The target was a type II toxin-antitoxin system RelE/ParE family toxin from Cyanophyceae.

Target sequence: MLKKLAKVHGNSFDELVKQVLKNLIENPYPINSRQEPLQKKSKLPQGLTFHKLEFKFGQGASGQIRLMYLVNTTTSVIKLVWIYTHEQFEKRPDDKDLRSVIQQILED

Starting nanobody, numbered sequentially along the chain: EVQLLESGGGEVQPGGSLRLSCAASGFTFRYAFMSWYRQAPGKQREWVSTIFPGGTAIYAESVKGRFTISRDNAKNTLYLQMSSLRAEDTAVYYCARSSGLEVVPGSIESPGVWGQGTLVTVKP

Here is the predicted structure of the unmutated complex.
Amino acid sequence: MLKKLAKVHGNSFDELVKQVLKNLIENPYPINSRQEPLQKKSKLPQGLTFHKLEFKFGQGASGQIRLMYLVNTTTSVIKLVWIYTHEQFEKRPDDKDLRSVIQQILED
Amino acid sequence: EVQLLESGGGEVQPGGSLRLSCAASGFTFRYAFMSWYRQAPGKQREWVSTIFPGGTAIYAESVKGRFTISRDNAKNTLYLQMSSLRAEDTAVYYCARSSGLEVVPGSIESPGVWGQGTLVTVKP
Repeated sequence: MLKKLAKVHGNSFDELVKQVLKNLIENPYPINSRQEPLQKKSKLPQGLTFHKLEFKFGQGASGQIRLMYLVNTTTSVIKLVWIYTHEQFEKRPDDKDLRSVIQQILED
Repeated sequence: EVQLLESGGGEVQPGGSLRLSCAASGFTFRYAFMSWYRQAPGKQREWVSTIFPGGTAIYAESVKGRFTISRDNAKNTLYLQMSSLRAEDTAVYYCARSSGLEVVPGSIESPGVWGQGTLVTVKP
């Protein structure tokens, strides 16, 4: 679906994501991002925060893109957790899956 | 220990198709960011495609519309379906597990583990 939308609009979705990532290294907390909680007593290490960035590519719910990422406030490293559309998830992926992805990222 | 083993490479005529596979072990595959890279003789290794946990995929512009990345979480296997192959697609193709795509000063990606590669040759 996202690939189809990129084809139709002439700008590739891949290039948009790359540009969004470059922008995050300069400003990890843009106005279209917010800090997100992790529930069920999940705890991130100190200096690590979890965020959701919202941006558009194309139209409708399938064009409403959500990017979830971690910020290490000490090292300025940004690590991606999940990318999805509003069509795939009204709010966000299940917390169990989010915690599992984050845990594997941190264990690396 | 993490292991990645690519297969499916070979010789193909221009316009042809190949499907690459990557068997993965030593980690929880379904939670990993998985990528394909390639390296042509005398050139730098270049990113081809990444598939996120949950199945969302992104592609390099040079392969968009011709290559499809996919994953089978039950078999711990990553795939790259290549079609409309061209001479410039000739390269060793590498499967990679990323620690989540990292964005650091001067770099967008930081893959943690690589396979040994599989050679794709598109005949002139």

All structures and outcomes here were computed predictions, and none was tested by experiment.

## Step 1: F27Q

The binder's F27, in CDR1, only grazed target Q104. Versus the incumbent, at this point the starting design, the F27Q variant was predicted to be the weaker binder and was dropped. Q27 brushed target Q104 and D108, while binder R97 lost its salt bridge to D108. That indirect loss may have been the cost.

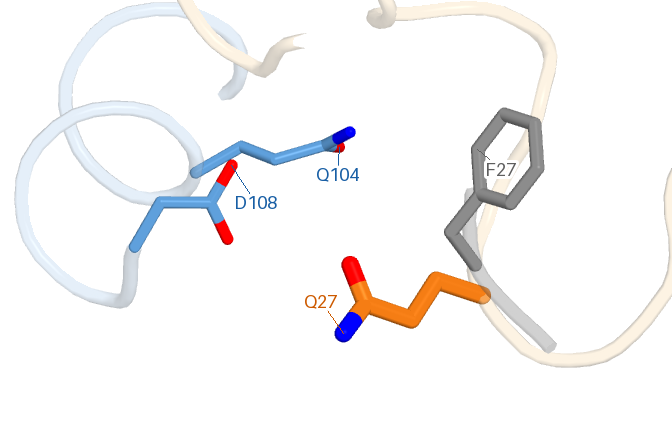
F27Q near target Q104 and D108, with the old side chain gray, the new one orange and target residues blue. Each close-up shows one of several predicted models, with close polar atoms joined by dashes; the text counts only contacts that most of the models share.

## Step 2: R30S/V103T

In CDR1, R30 formed a salt bridge with target D97. In CDR3, V103 lay against target L21, I25 and I78, pairing its backbone with that of I78. With R30S/V103T, the nanobody was expected to bind far more loosely, and neither swap was kept. No reliable pose emerged. Losing the charge or putting a hydroxyl on a hydrophobic patch could each have been responsible.

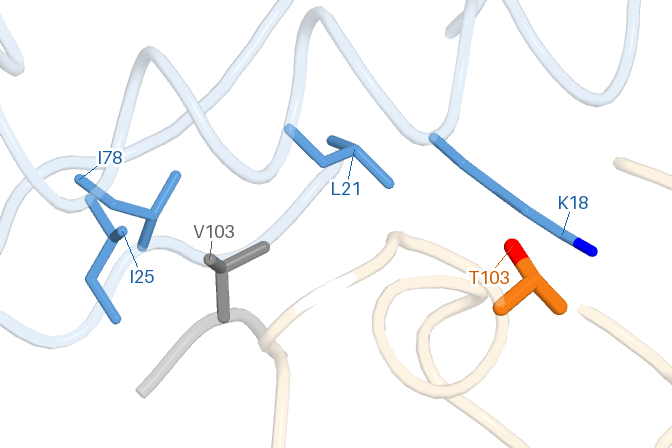
V103T, overlaid on the earlier pose, with target K18, L21, I25 and I78.

## Step 3: F27Y/Y31V/F33W

Within CDR1, F27 skimmed target Q104, Y31 rested on S100 and V101, and F33 covered the strand residues L80 and V81. In predicted binding, F27Y/Y31V/F33W was far inferior to the incumbent, which stayed. The variant could not be placed with confidence, and the blame could not be divided among the swaps.

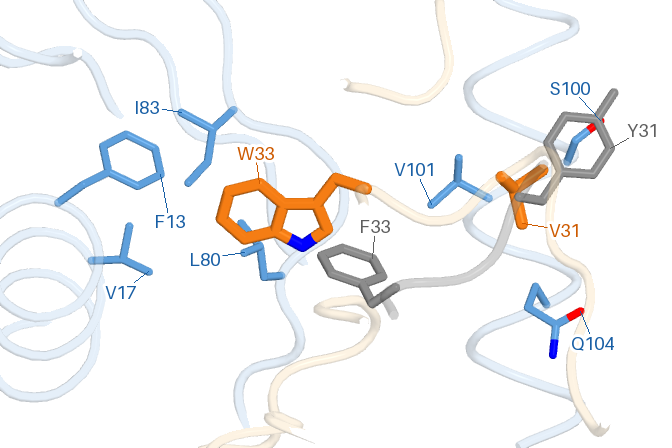
Y31V and F33W with target F13, V17, L80, I83, S100, V101 and Q104.

## Step 4: Y31E

The ring of binder Y31 leaned on the target helix at S100 and V101. Against the incumbent, Y31E was modelled as a much weaker binder and was discarded. Its pose was uncertain, but a carboxylate would plausibly sit badly beside the target's hydrophobic V101 and acidic D97.

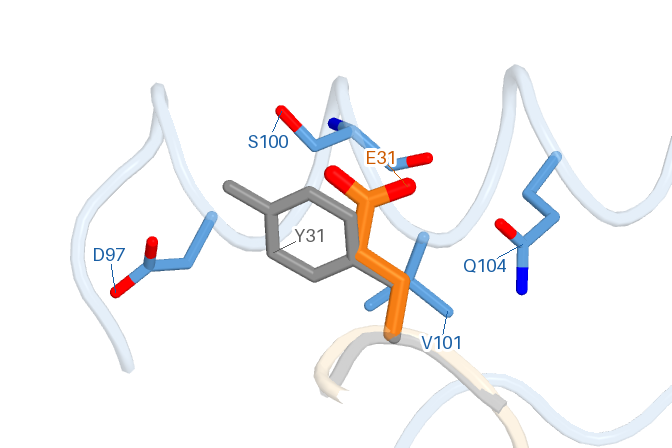
Y31E, overlaid on the earlier pose, with target D97, S100, V101 and Q104.

## Step 5: G54A

G54, in CDR2, made only glancing contact with target W82. Once G54A was introduced, predicted binding became far looser, so glycine stayed. There was no dependable pose to inspect. The loop may have needed a backbone conformation that favors glycine, or lacked room for a methyl group.

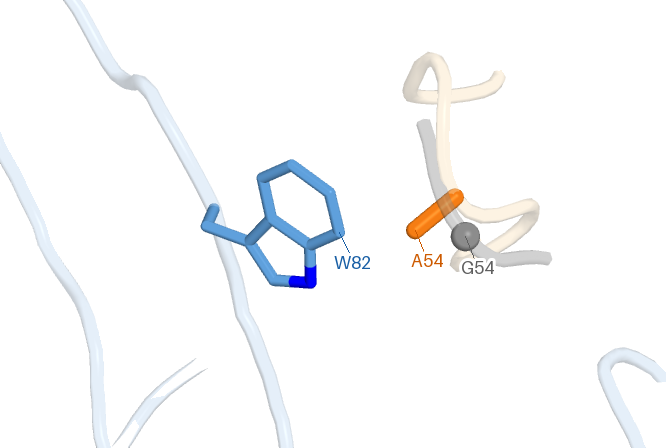
G54A beside target W82.

## Step 6: R97N

R97, at the base of CDR3, paired its charge with target D108. R97N made the binder inferior to the incumbent in the prediction and was not retained. The pose was unresolved, though the short, neutral asparagine could not have preserved the salt bridge, which was the likely cause.

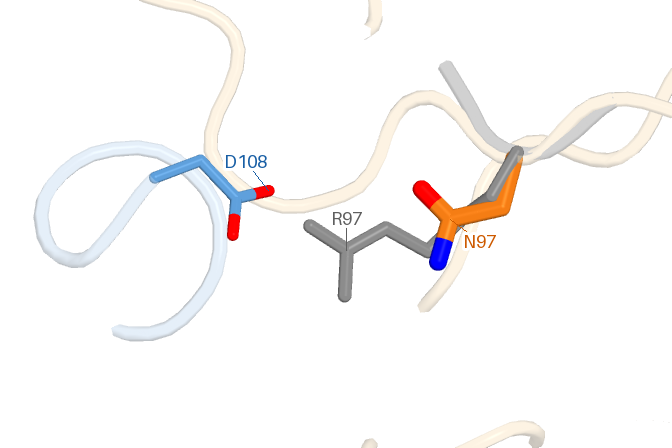
R97N, overlaid on the earlier pose, with target D108.

## Step 7: Y31L/P105G

Binder Y31 contacted target S100 and V101, while P105 in CDR3 just reached target I25. Versus the incumbent, Y31L/P105G was predicted to be about as good a binder, and the incumbent stood. L31 settled against target W82, D97 and V101, and G105 had no lasting contact. Binder P53 traded its packing on target V101 for a backbone hydrogen bond to W82, and binder Y59 lost its bond to target D14. Position 31 apparently did not require an aromatic ring.

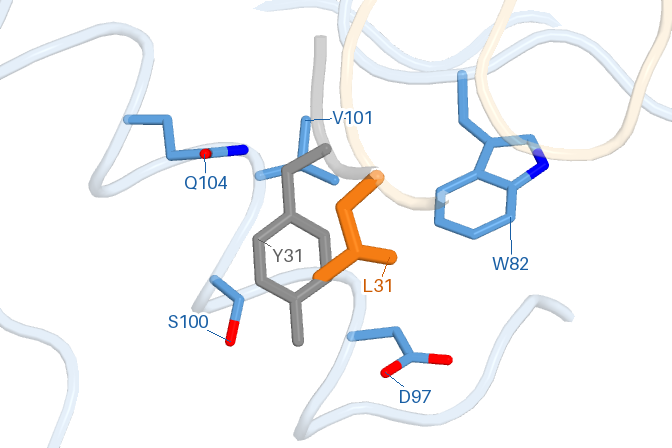
Y31L with target W82, D97, S100, V101 and Q104.

## Step 8: F52L/I108L

F52 in CDR2 lay across target L80, W82 and I83, and I108 in CDR3 met target L21. With F52L/I108L, the nanobody was expected to bind much as before, and the pair was set aside. L52 kept the same partners, suggesting that an aliphatic side chain also suited this hydrophobic strand. L108 merely brushed target K18.

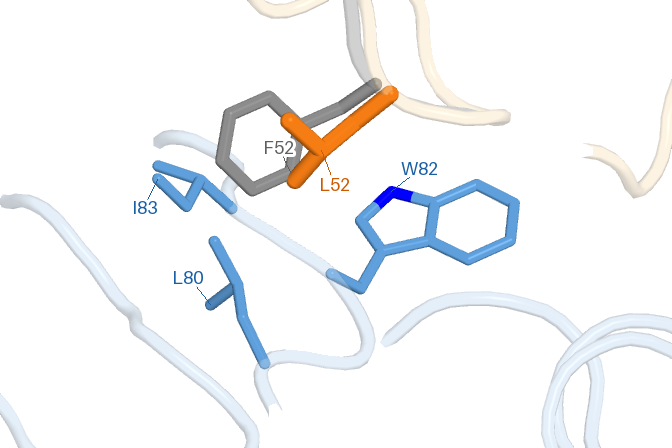
F52L with target L80, W82 and I83.

## Step 9: I58L

I58, in CDR2, sat against D14 and V17 on a target helix. In computed binding, I58L was superior to the incumbent and replaced it. L58 touched the same residues, so the contacts did not explain the gain. Moving the branch point away from the backbone may have eased the fit.

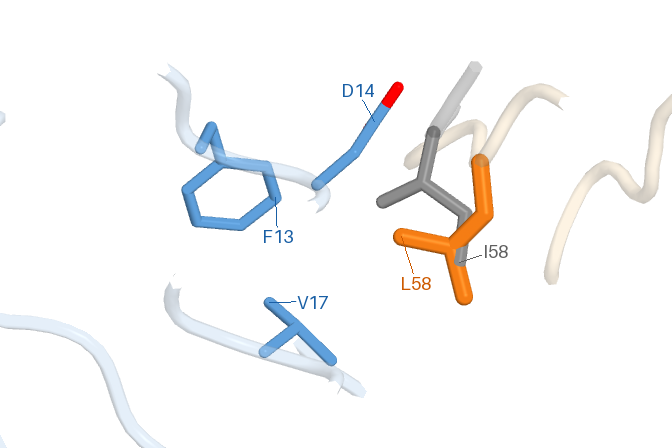
I58L with target F13, D14 and V17.

## Step 10: F52R/S99D

Binder F52 covered target L80, W82 and I83, and S99 in CDR3 abutted target D108. Relative to the I58L incumbent, F52R/S99D was predicted to be a far weaker binder and was rejected. No convincing pose was found. Either swap could have hurt, arginine by bringing charge to a hydrophobic surface, or aspartate by facing another acid.

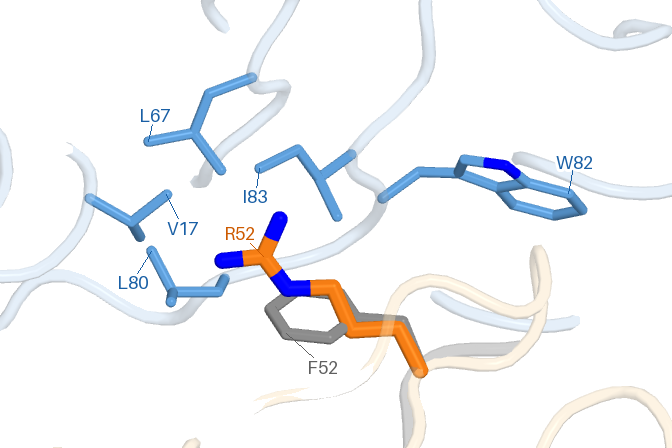
F52R, overlaid on the earlier pose, with target V17, L67, L80, W82 and I83.

## Step 11: Y31L/T56F/A57T

In the incumbent, Y31 lay on target D97, S100 and V101 and hydrogen-bonded to D97. In CDR2, T56 touched target F13 and I83 and bonded to the I83 backbone, while A57 skimmed F13 and D14. With Y31L/T56F/A57T, the nanobody was modelled to bind more tightly, and it became the incumbent.

L31 contacted target W82, D97 and V101, with a backbone hydrogen bond to Q104. F56 spanned target F13, V17 and I83, and T57 hardly reached D14. Binder K64 moved from target S12 to N11, binder E102 lost its salt bridge to target K79, and binder I108 left target L21. Broader hydrophobic burial by F56 was a plausible contributor, though the swaps were not separated here.

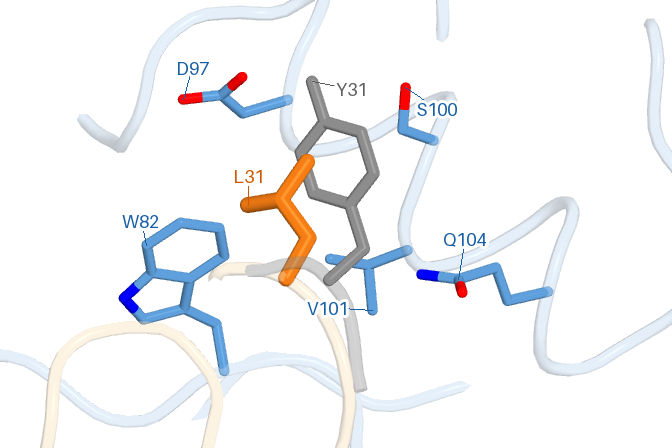
Y31L with target W82, D97, S100, V101 and Q104.

## Step 12: F52L

Binder F52 now rested on target L80 and I83. For predicted binding, F52L was on par with the incumbent, and phenylalanine stayed. L52 held both partners, again suggesting that hydrophobicity mattered more than the ring. Packing by binder L58, K64 and V103 on target V17, N11 and L80, respectively, lapsed without evident cost.

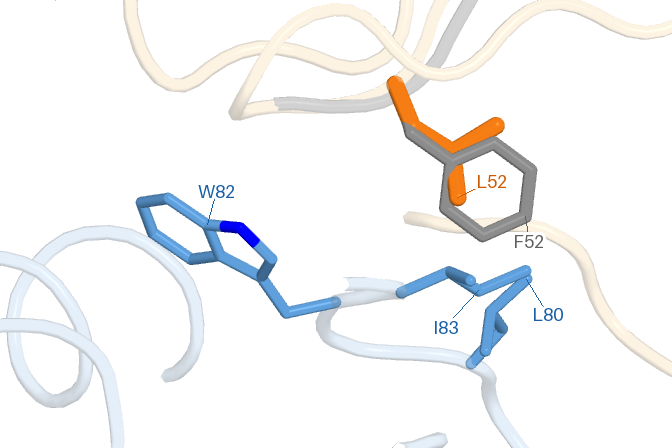
F52L with target L80, W82 and I83.

## Step 13: L31V

Binder L31 nestled among target W82, D97 and V101, its backbone bonded to Q104. Versus the incumbent, L31V was computed to be the weaker binder and was dropped. V31 touched only target S100 and V101, and the hydrogen bond was gone. Valine was probably too short to fill a site that had accommodated leucine and tyrosine.

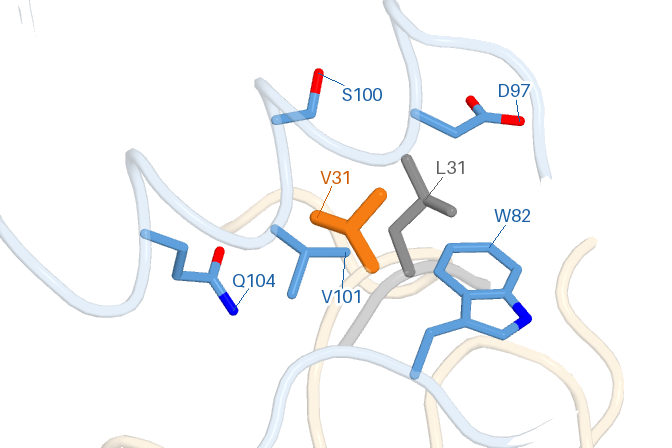
L31V with target W82, D97, S100, V101 and Q104.

## Step 14: F56G

The ring of binder F56 bridged target F13, V17 and I83. Once F56G removed it, the nanobody was predicted to bind far more loosely, so F56 remained. No trustworthy pose resulted. Glycine presumably left the hydrophobic patch uncovered and may also have made CDR2 floppier.

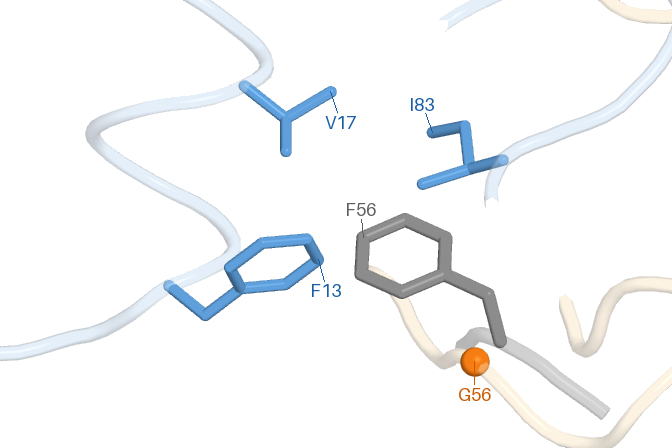
F56G with target F13, V17 and I83.

## Step 15: L31N/L58I

Binder L31 engaged target W82, D97, V101 and Q104, and binder L58 leaned on target V17. In modelled binding, L31N/L58I was far inferior to the incumbent and was discarded. Its placement was uncertain. L58I undid an earlier gain, and polar asparagine probably suited W82 and V101 poorly, but their shares were unknown.

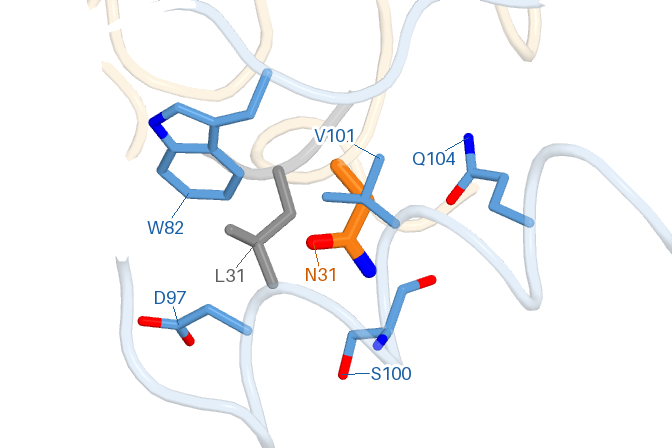
L31N with target W82, D97, S100, V101 and Q104.

## Step 16: V104W

V104, in CDR3, lightly touched target I25. Compared with the incumbent, V104W was predicted to be a roughly equal binder and was not taken forward. W104 lay on target K22 and I25, and binder F56 exchanged target V17 for Y84. Binder L101 lost its backbone pairing with target L80, and binder V103 came off I25, perhaps cancelling what the larger ring added.

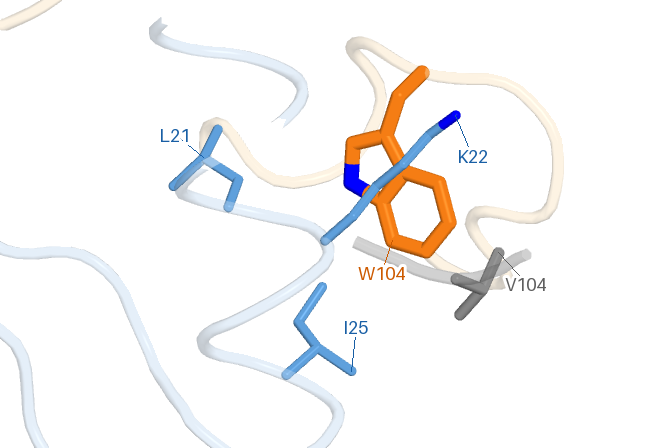
V104W, with the old binder overlaid on the new pose, beside target L21, K22 and I25.

## Step 17: F33D/S99Y/V103L

Binder F33 covered target L80 and V81, and binder S99 met target I105 and D108. Binder V103 touched target L21, I25 and L80, pairing backbones with I78. With F33D/S99Y/V103L, binding was expected to stay about the same, and the incumbent was kept.

D33 had no stable partner, Y99 lay on target Q104 and I105, and L103 contacted L21, I25 and I78 with the pairing intact. Binder G54, K64 and E102 gained polar links to target Q88, D14 and K79, respectively. Meanwhile binder L31 lost its bond to Q104, P53 its packing on V101 and R97 its salt bridge to D108. Gains and losses may have balanced.

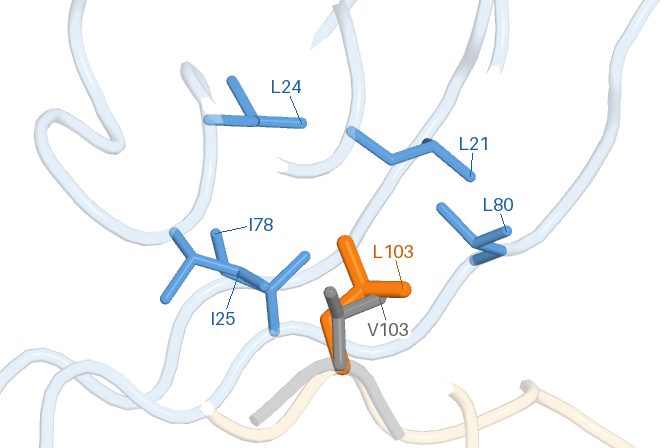
V103L with target L21, L24, I25, I78 and L80.

## Step 18: P53I/V103P

P53 in CDR2 sat against target W82 and V101, while binder V103 held target L21, I25 and L80 and the I78 backbone. In predicted binding, P53I/V103P was far superior to the incumbent and succeeded it.

The pose shifted. I53 kept target W82 and V101, perhaps filling that space better. P103, with no amide hydrogen to donate, made no persistent contact. Binder L101 lost its backbone pairing with target L80, and binder S99 left target D108. The backbones of binder T28 and G54 gained hydrogen bonds to target Q104 and Q88, and binder K64 switched its salt bridge from target E15 to D14. Neither swap could be credited alone.

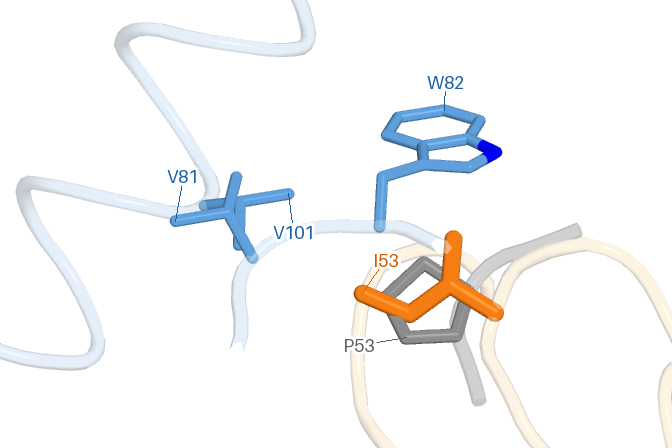
P53I with target V81, W82 and V101.

## What the target wanted

The best design carried Y31L/P53I/T56F/A57T/I58L/V103P and was predicted to bind far better than the start, with a confidently modelled interface.

Final sequence: EVQLLESGGGEVQPGGSLRLSCAASGFTFRLAFMSWYRQAPGKQREWVSTIFIGGFTLYAESVKGRFTISRDNAKNTLYLQMSSLRAEDTAVYYCARSSGLEPVPGSIESPGVWGQGTLVTVKP

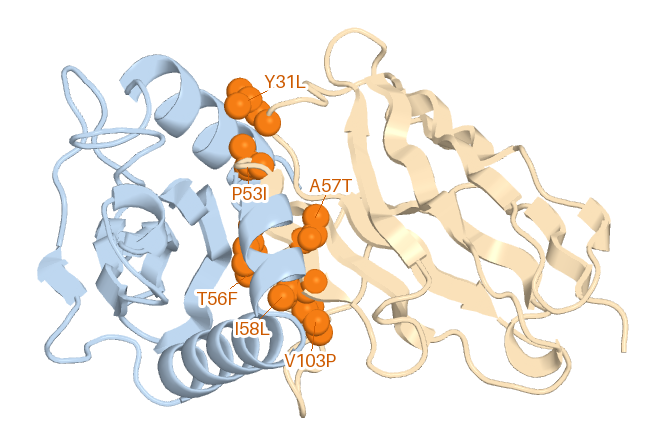
The final complex, with the target pale blue, the binder pale orange and side chains that differ from the start as orange spheres.

The predictions favored hydrophobic cover of the target's L80 to I83 strand and the helices beside it. On the binder, that meant L31 and I53 against target W82 and V101, phenylalanine or leucine at 52 over L80 and I83, F56 on F13 and I83, and leucine rather than isoleucine at 58 on D14 and V17. Binder F33 also lay on the strand, though it was replaceable alongside other swaps. In CDR3, L101 and V104 ended up covering target L21 and I25, and backbone pairing with the target appeared dispensable.

Around this core, the favored design set basic R30, K64 and R97 opposite target D97, D14 and D108, respectively, and kept glycine at 54. Single swaps argued against an acidic or short side chain at binder position 31, glutamine at 27, alanine at 54, glycine at 56 and asparagine at 97. Asparagine at 31, arginine at 52 and aspartate at 99 also looked unfavorable, but were seen only in combinations.